Recognition of a GH-E family nuclease by a helical minibinder

A surface made of loops and lysines poses a mixed chemical problem. Loops expose backbone groups that give up water when covered, while each lysine joins a greasy stem to a positive tip. Such a site occurs on a GH-E family nuclease from Clostridium butyricum, approached here by a 67-residue minibinder.

Target sequence: MGKAGNKQLVNGPYIKNGKPNGRPAASGKKKLQFEKDVYNDNVDLDGILRDPNTGEVIEWKPGQPRREVVDFGHKSGYSYKEMFNKYKNGDITLNELKDFQTNPDNYRLETPSANRSHKFE

Starting binder: QLSDEEYEKLYIAIARYIYRSDGKEFGISKEEADKSAELEAKEEMKRFTLGEALNVDDIAEDYRALQ

The two are predicted to dock like this:
Amino acid sequence: MGKAGNKQLVNGPYIKNGKPNGRPAASGKKKLQFEKDVYNDNVDLDGILRDPNTGEVIEWKPGQPRREVVDFGHKSGYSYKEMFNKYKNGDITLNELKDFQTNPDNYRLETPSANRSHKFE
Amino acid sequence: QLSDEEYEKLYIAIARYIYRSDGKEFGISKEEADKSAELEAKEEMKRFTLGEALNVDDIAEDYRALQ
Repeated sequence: MGKAGNKQLVNGPYIKNGKPNGRPAASGKKKLQFEKDVYNDNVDLDGILRDPNTGEVIEWKPGQPRREVVDFGHKSGYSYKEMFNKYKNGDITLNELKDFQTNPDNYRLETPSANRSHKFE
Repeated sequence: QLSDEEYEKLYIAIARYIYRSDGKEFGISKEEADKSAELEAKEEMKRFTLGEALNVDDIAEDYRALQ
């Protein structure tokens, strides 16, 4: 009965009891390279990093602590929730989910206060 | 295999080397690099303690590259 028709994951990497359980992220050297790639994609030609919503200068560089300084936000049209559901349903592989989450092109840098201001609407 | 405590110690040691070395490109102080390594270790331990040792091979590769 369930042999051919059940494609949904219940437990596995990043999924527990059918729900999100963590999410992919790079570690070590790959993580620092990811930070550099996102920074370089978002810094302007004068070397200034600005919040894309407010224009506020962000004083952060790859390798510095991020807490209370900068958030890595997904760009519009790039949702972990959507990609997680595809993974759960077998529409994409584990590697495809990981590639989505670690692709620097999917992110922008924001201040934490600007990010909080936009979350709850 | 490695315990959670052994993995965390290994990760912090590797991350400190990486952030101190690669952070120089951006003028990062040793204190900032070490703080970043600590914060990153906390995030990595969340992934590890979820029973998902998905980054262990990447960390082993980082360690070998530092030899």

Every structure is computed, and every effect on binding is estimated from those models, not measured. Each step mutates the parent, meaning the best design so far. Mutated residues always belong to the binder.

Step 1. If the binder is edited by Ile18 to Thr and Glu44 to Tyr, it is predicted to bind far less strongly. In the parent, Ile18 of helix 1 rests against the target's Gly28, Lys29 and Leu32, and Glu44 of helix 2 hydrogen-bonds to the target's Ser27. The variant cannot be placed reliably. Threonine probably covers the nonpolar patch less well, though the bulky tyrosine may share the blame.

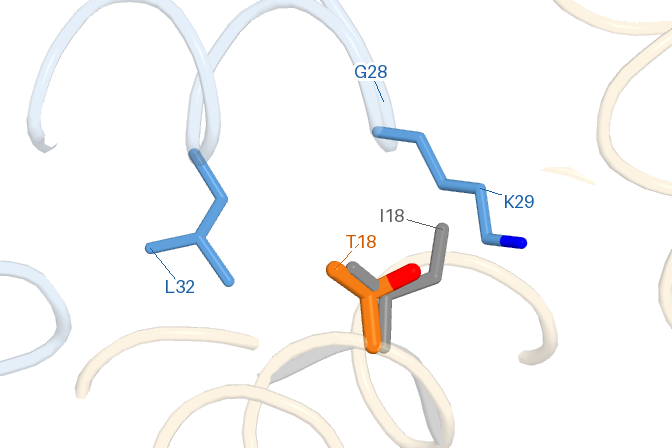
Ile18 to Thr beside Gly28, Lys29 and Leu32, with the old side chain gray, the new one orange and target residues blue. Each close-up shows one of several predicted models, with close polar atoms joined by dashes; a bond that most other predictions lack is treated as absent in the text.

Step 2. Tyr19 to Glu with Glu52 to Ala rates as a heavy loser for predicted binding. Tyr19, in helix 1, lies on the target's Leu32 and Gly63, while the loop residue Glu52 touches the target's Pro13. No dependable complex emerges. Putting a charge where a ring covers leucine seems the likelier cost, but the mutations are not tested separately.

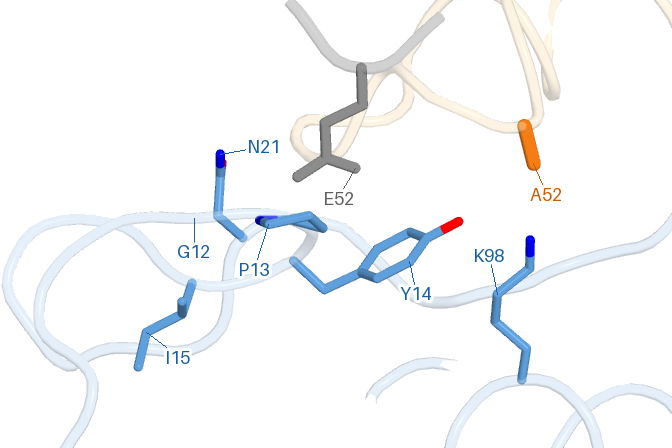
Glu52 to Ala, overlaid on the parent's pose near target Pro13, Tyr14 and Asn21.

Step 3. Within the binder, changing Arg47 to Phe and Asp58 to Glu greatly decreases computed affinity. The parent's Arg47, in helix 2, contacts the target's Ala25, and Asp58 of helix 3 forms a salt bridge with the target's Lys30. The new arrangement is uncertain. Glutamate keeps the charge, so its extra reach, or the exchange of a flexible cation for a rigid ring, may be responsible.

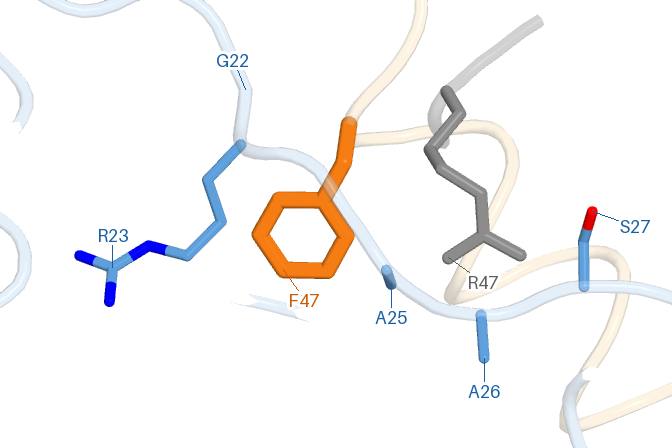
Arg47 to Phe near target Arg23, Ala25 and Ser27.

Step 4. The variant carrying Glu25 to Asp and Leu39 to Val is compared with the parent, and its modelled binding is judged much worse. Glu25 of helix 1 pairs with the target's Lys36, and Leu39 of helix 2 leans on the target's Pro65. Both replacements preserve chemical character but are a carbon shorter. They may fall short of their partners, although the model is too uncertain to show this.

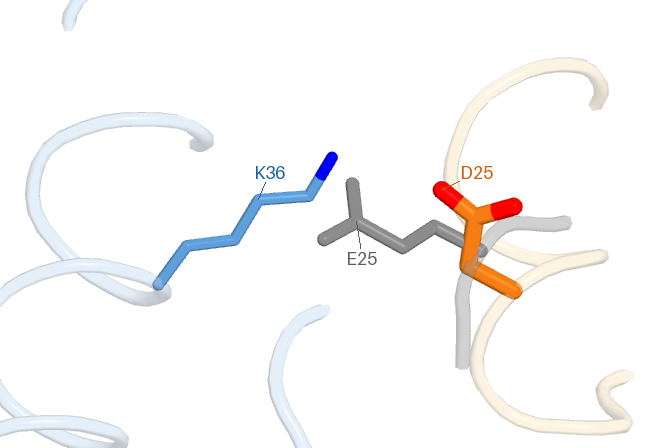
Glu25 to Asp beside target Lys36.

Step 5. With Asp22 to Met, Arg47 to Val and Asp58 to Thr, predicted recognition of the target is poorer than in the parent. Asp22, in helix 1, touches the target's Leu32 and pairs with its Lys36. The other two positions face the target's Ala25 and Lys30. No trustworthy pose results. Removing the aspartates forfeits salt bridges to both lysines, a plausible cost that cannot be assigned to one mutation.

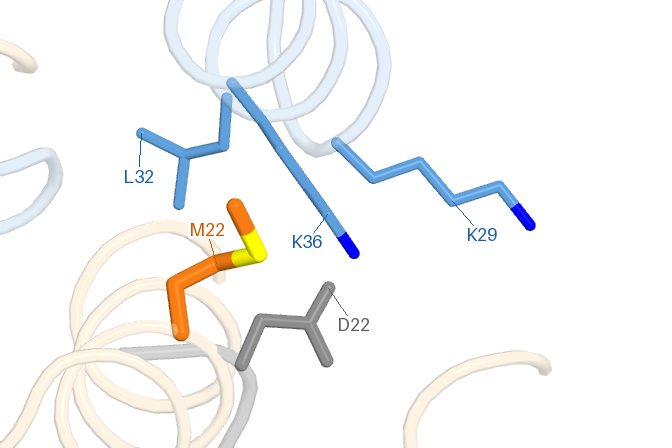
Asp22 to Met among target Lys29, Leu32 and Lys36.

Step 6. In the computed complex, the variant with Glu32 to Ile, Glu40 to Ala and Glu44 to Asp binds far less favorably than the parent. These helix 2 glutamates respectively hydrogen-bond to the target's Gln64, lie against its Lys31 and hydrogen-bond to its Ser27. The variant finds no convincing position. Isoleucine has no polar group for the glutamine, and the shorter side chains may leave gaps.

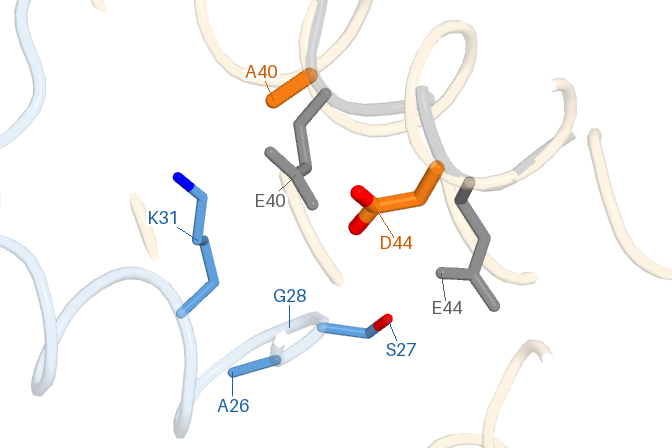
Glu40 to Ala and Glu44 to Asp, overlaid on the parent's pose near target Ser27, Gly28 and Lys31.

Step 7. If the binder is edited by Glu52 to Trp and Ala53 to Pro, it is expected to bind more strongly. Loop position 52 leaves the target's Pro13 for its Asn21 and Gly22. Pro53 meets the target's Tyr14, where alanine had no lasting contact. Proline suits an aromatic neighbor and may also stiffen the loop. Elsewhere, the binder's Glu40 gains a salt bridge to target Lys31, and its Arg47 trades target Ala25 for a hydrogen bond to the Arg23 backbone. The binder's Tyr11 and Glu44 lose their hydrogen bonds. This variant becomes the parent.

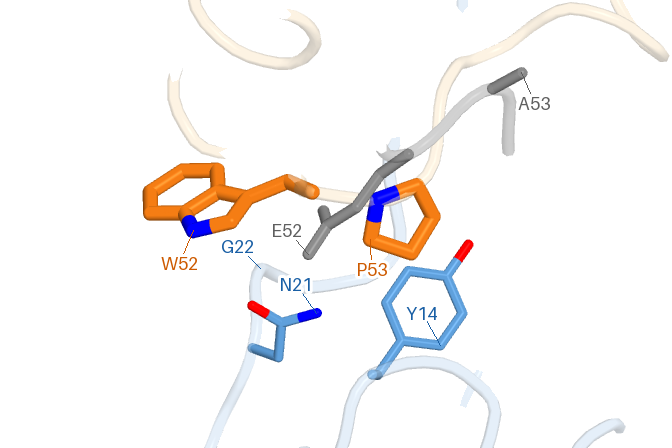
Glu52 to Trp and Ala53 to Pro near target Tyr14, Asn21 and Gly22, with the old binder overlaid on the new pose.

Step 8. Asn55 to Thr with Asp58 to Leu counts as a large loss for predicted binding. In the present parent, the loop residue Asn55 hydrogen-bonds to the target's Ser27, and Asp58 bonds to that serine's backbone. The variant's placement is unresolved. Leucine cannot replace the aspartate's bond and threonine holds its polar group differently, so the serine probably loses well-fitted partners.

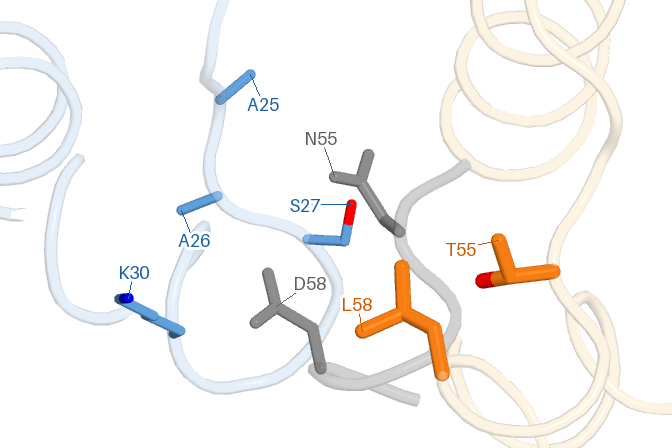
Asp58 to Leu and Asn55 to Thr, overlaid on the parent's pose near target Ala25, Ser27 and Lys30.

Step 9. Changing Glu32 to Asn and Asn55 to Leu sharply decreases the binder's modelled affinity. Glu32 touches and hydrogen-bonds to the target's Gln64, and Asn55 does the same with its Ser27. No reliable complex is obtained. Asparagine may be too short at position 32, while leucine at 55 offers no side-chain hydrogen bond.

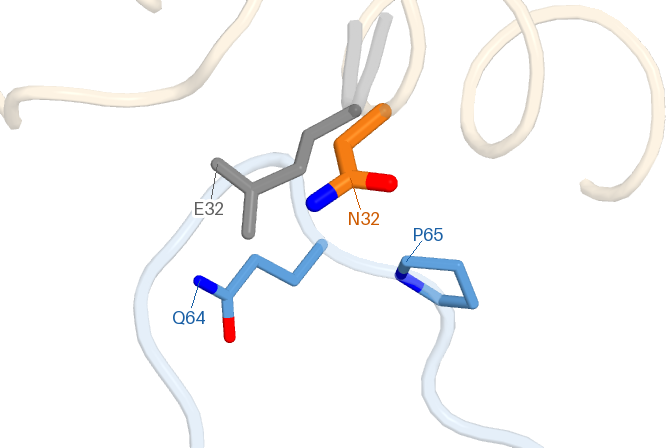
Glu32 to Asn near target Gln64 and Pro65.

Step 10. The variant with Ile28 to Pro and Arg47 to Lys is weighed against the parent, and its computed binding is judged far worse. Ile28, in the loop after helix 1, covers the target's Gly63 and Gln64, while Arg47 bonds to the target's Arg23 backbone. The pose becomes doubtful. Proline could distort this loop, and lysine keeps arginine's charge without its reach or planar hydrogen-bonding group.

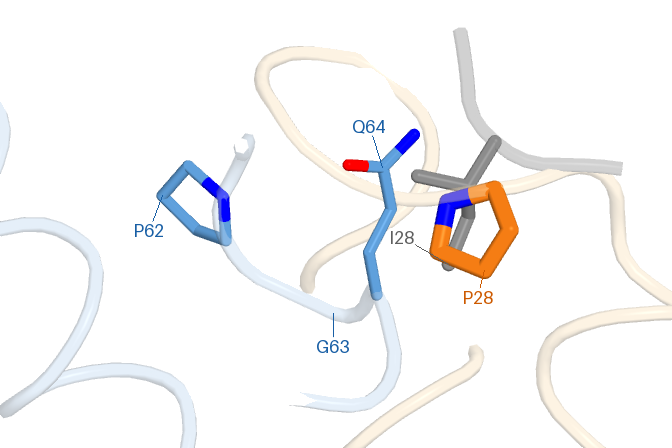
Ile28 to Pro, overlaid on the parent's pose beside target Pro62, Gly63 and Gln64.

Step 11. With Leu39 to Met, Arg47 to Met and Asp62 to Ala, predicted recognition is much poorer than in the parent. Leu39 sits on the target's Pro65, while Arg47 and helix 3's Asp62 hydrogen-bond to the target backbone at Arg23 and Lys29. The variant is not positioned with confidence. Neither nonpolar replacement can supply those bonds, which may matter alongside the altered shape at 39.

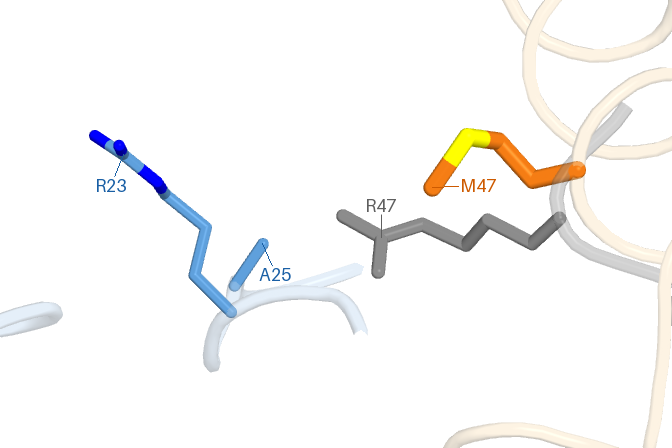
Arg47 to Met, overlaid on the parent's pose near target Arg23 and Ala25.

Step 12. In the modelled complex, the variant with Asp22 to Val, Ser36 to Thr and Glu40 to Asp binds more favorably than the parent. Position 22 gives up a salt bridge to the target's Lys29 and a backbone hydrogen bond to its Lys36, and now nestles against its Leu32 and Pro62. Thr36, in helix 2, exchanges serine's bond to the target's Gly63 backbone for contact with its Gln64 and Pro65. Asp40 keeps the salt bridge to target Lys31 but releases Ser27 and Gly28. The binder's Tyr11 regains its bond to target Gly28, while Arg47 loses its own to Arg23. Closer nonpolar contact plausibly outweighs the lost bonds, and all three mutations are carried forward.

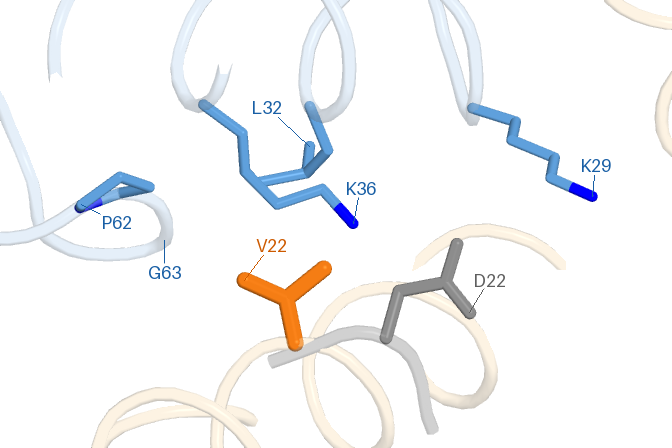
Asp22 to Val among target Lys29, Leu32, Lys36 and Pro62.

Step 13. If the binder is edited by Val22 to Ser and Glu44 to Lys, it is predicted to bind much less strongly. Val22 fills the space by the target's Leu32 and Pro62, and Glu44 again hydrogen-bonds to target Ser27 in this parent. The variant has no dependable fit. Serine offers little nonpolar surface, and the added lysine may be repelled by this lysine-rich site.

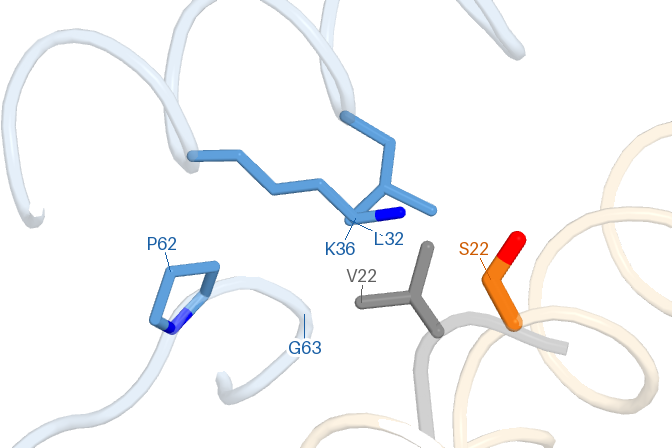
Val22 to Ser near target Leu32, Lys36 and Pro62.

Step 14. Lys30 to Glu with Trp52 to Glu rates as a winner for predicted binding. The binder's position 30, in helix 2, makes no sustained target contact before or after. Trp52 now only grazes the target's Tyr14 and Asn21, whereas the restored glutamate lies against its Asn21 and Gly22. The binder's Pro53 also reaches Asn21 and Asp58 engages target Ser27, while Tyr11 lets go of target Gly28. Both mutations make the binder more negative, which may suit the positive site. Tryptophan appears dispensable, hinting that proline mattered more in step 7. Both mutations are kept.

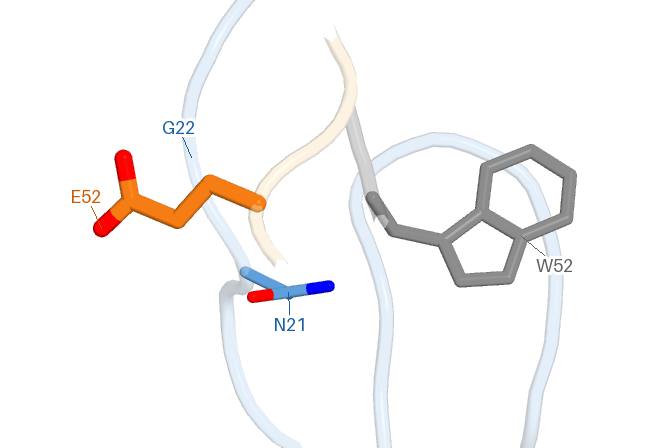
Trp52 to Glu beside target Asn21 and Gly22, with the old binder overlaid on the new pose.

Step 15. Changing Ile28 to Val, Leu39 to Ile and Asp62 to Glu greatly decreases computed affinity. Val28 retains the target's Gln64 but loses its Gly63. Ile39 leaves the target's Pro65 and only brushes its Arg67. Glu62 still touches target Lys29 but no longer bonds to its backbone. The binder's Glu52 and Pro53 also slip from target Asn21, and Ile59 from Ser27. New contacts from the binder's Val22, Glu32 and Thr36 apparently do not compensate, suggesting that exact shape matters even among similar side chains.

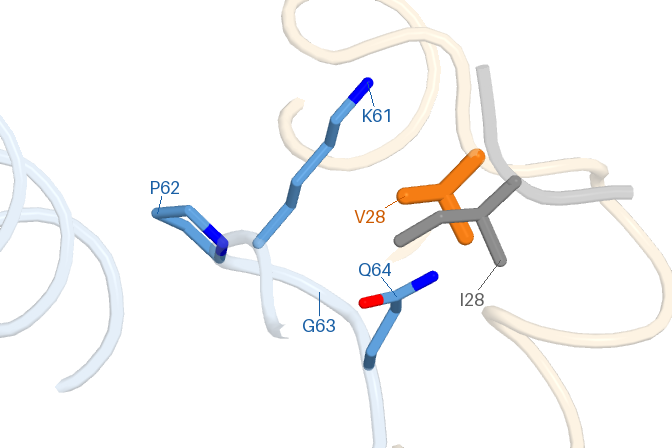
Ile28 to Val near target Pro62, Gly63 and Gln64.

Step 16. The variant with Asp40 to Phe and Glu43 to Arg is set against the parent, and its predicted binding is judged far worse. Asp40 pairs with the target's Lys31, while Glu43, also in helix 2, has no persistent partner. No credible pose is found. Phenylalanine removes the salt bridge, and arginine adds positive charge that the site probably disfavors.

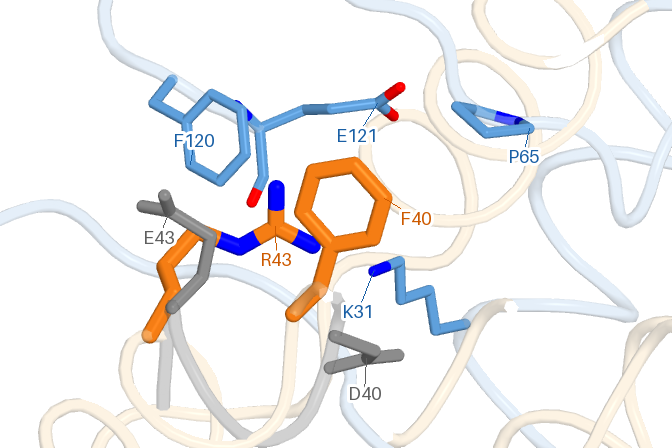
Asp40 to Phe and Glu43 to Arg, overlaid on the parent's pose near target Lys31 and Pro65.

The best design is that of step 14, which is predicted to bind far better than the start and has a confidently modelled interface. Its net mutations are Asp22 to Val, Lys30 to Glu, Ser36 to Thr, Glu40 to Asp and Ala53 to Pro.

Final binder: QLSDEEYEKLYIAIARYIYRSVGKEFGISEEEADKTAELDAKEEMKRFTLGEPLNVDDIAEDYRALQ

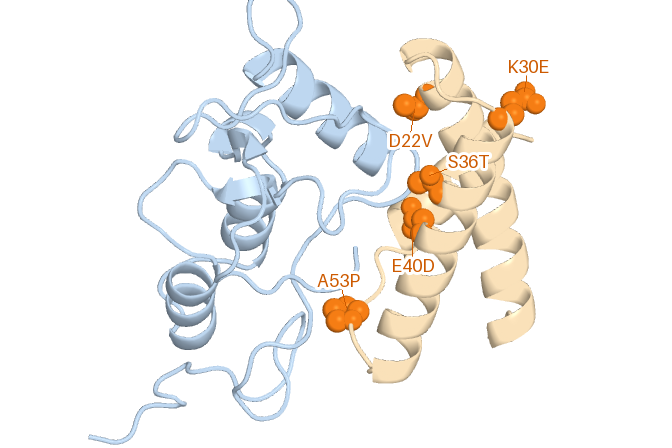
The whole final complex, with the target pale blue, the binder pale orange and side chains that differ from the start as orange spheres.

The predictions favor a closely fitted nonpolar core. The binder's Ile18, Tyr19 and compact Val22 surround target Leu32, and its Phe26 lies against target Lys36, Tyr39, Lys61 and Pro62. Binder residues Ile28, Thr36 and Leu39 cover the target loop from Gly63 to Pro65, and Pro53 meets target Tyr14 and Asn21.

Around this core, the models favor acids facing the target's lysines: Glu25 for Lys36, Asp40 for Lys31, and Asp58 and Glu61 for Lys30. They also favor hydrogen-bonding side chains of the right length, with Glu32 reaching target Gln64, and Asn55, Asp58 and Asp62 reaching the target backbone at Ala25, Ser27 and Lys29.

The predictions argue against small or charged replacements in the core, added positive charge, nonpolar substitutes for those hydrogen-bonding residues, and assuming that a conservative exchange is harmless. Because mutations always come in groups, each positional preference remains an inference.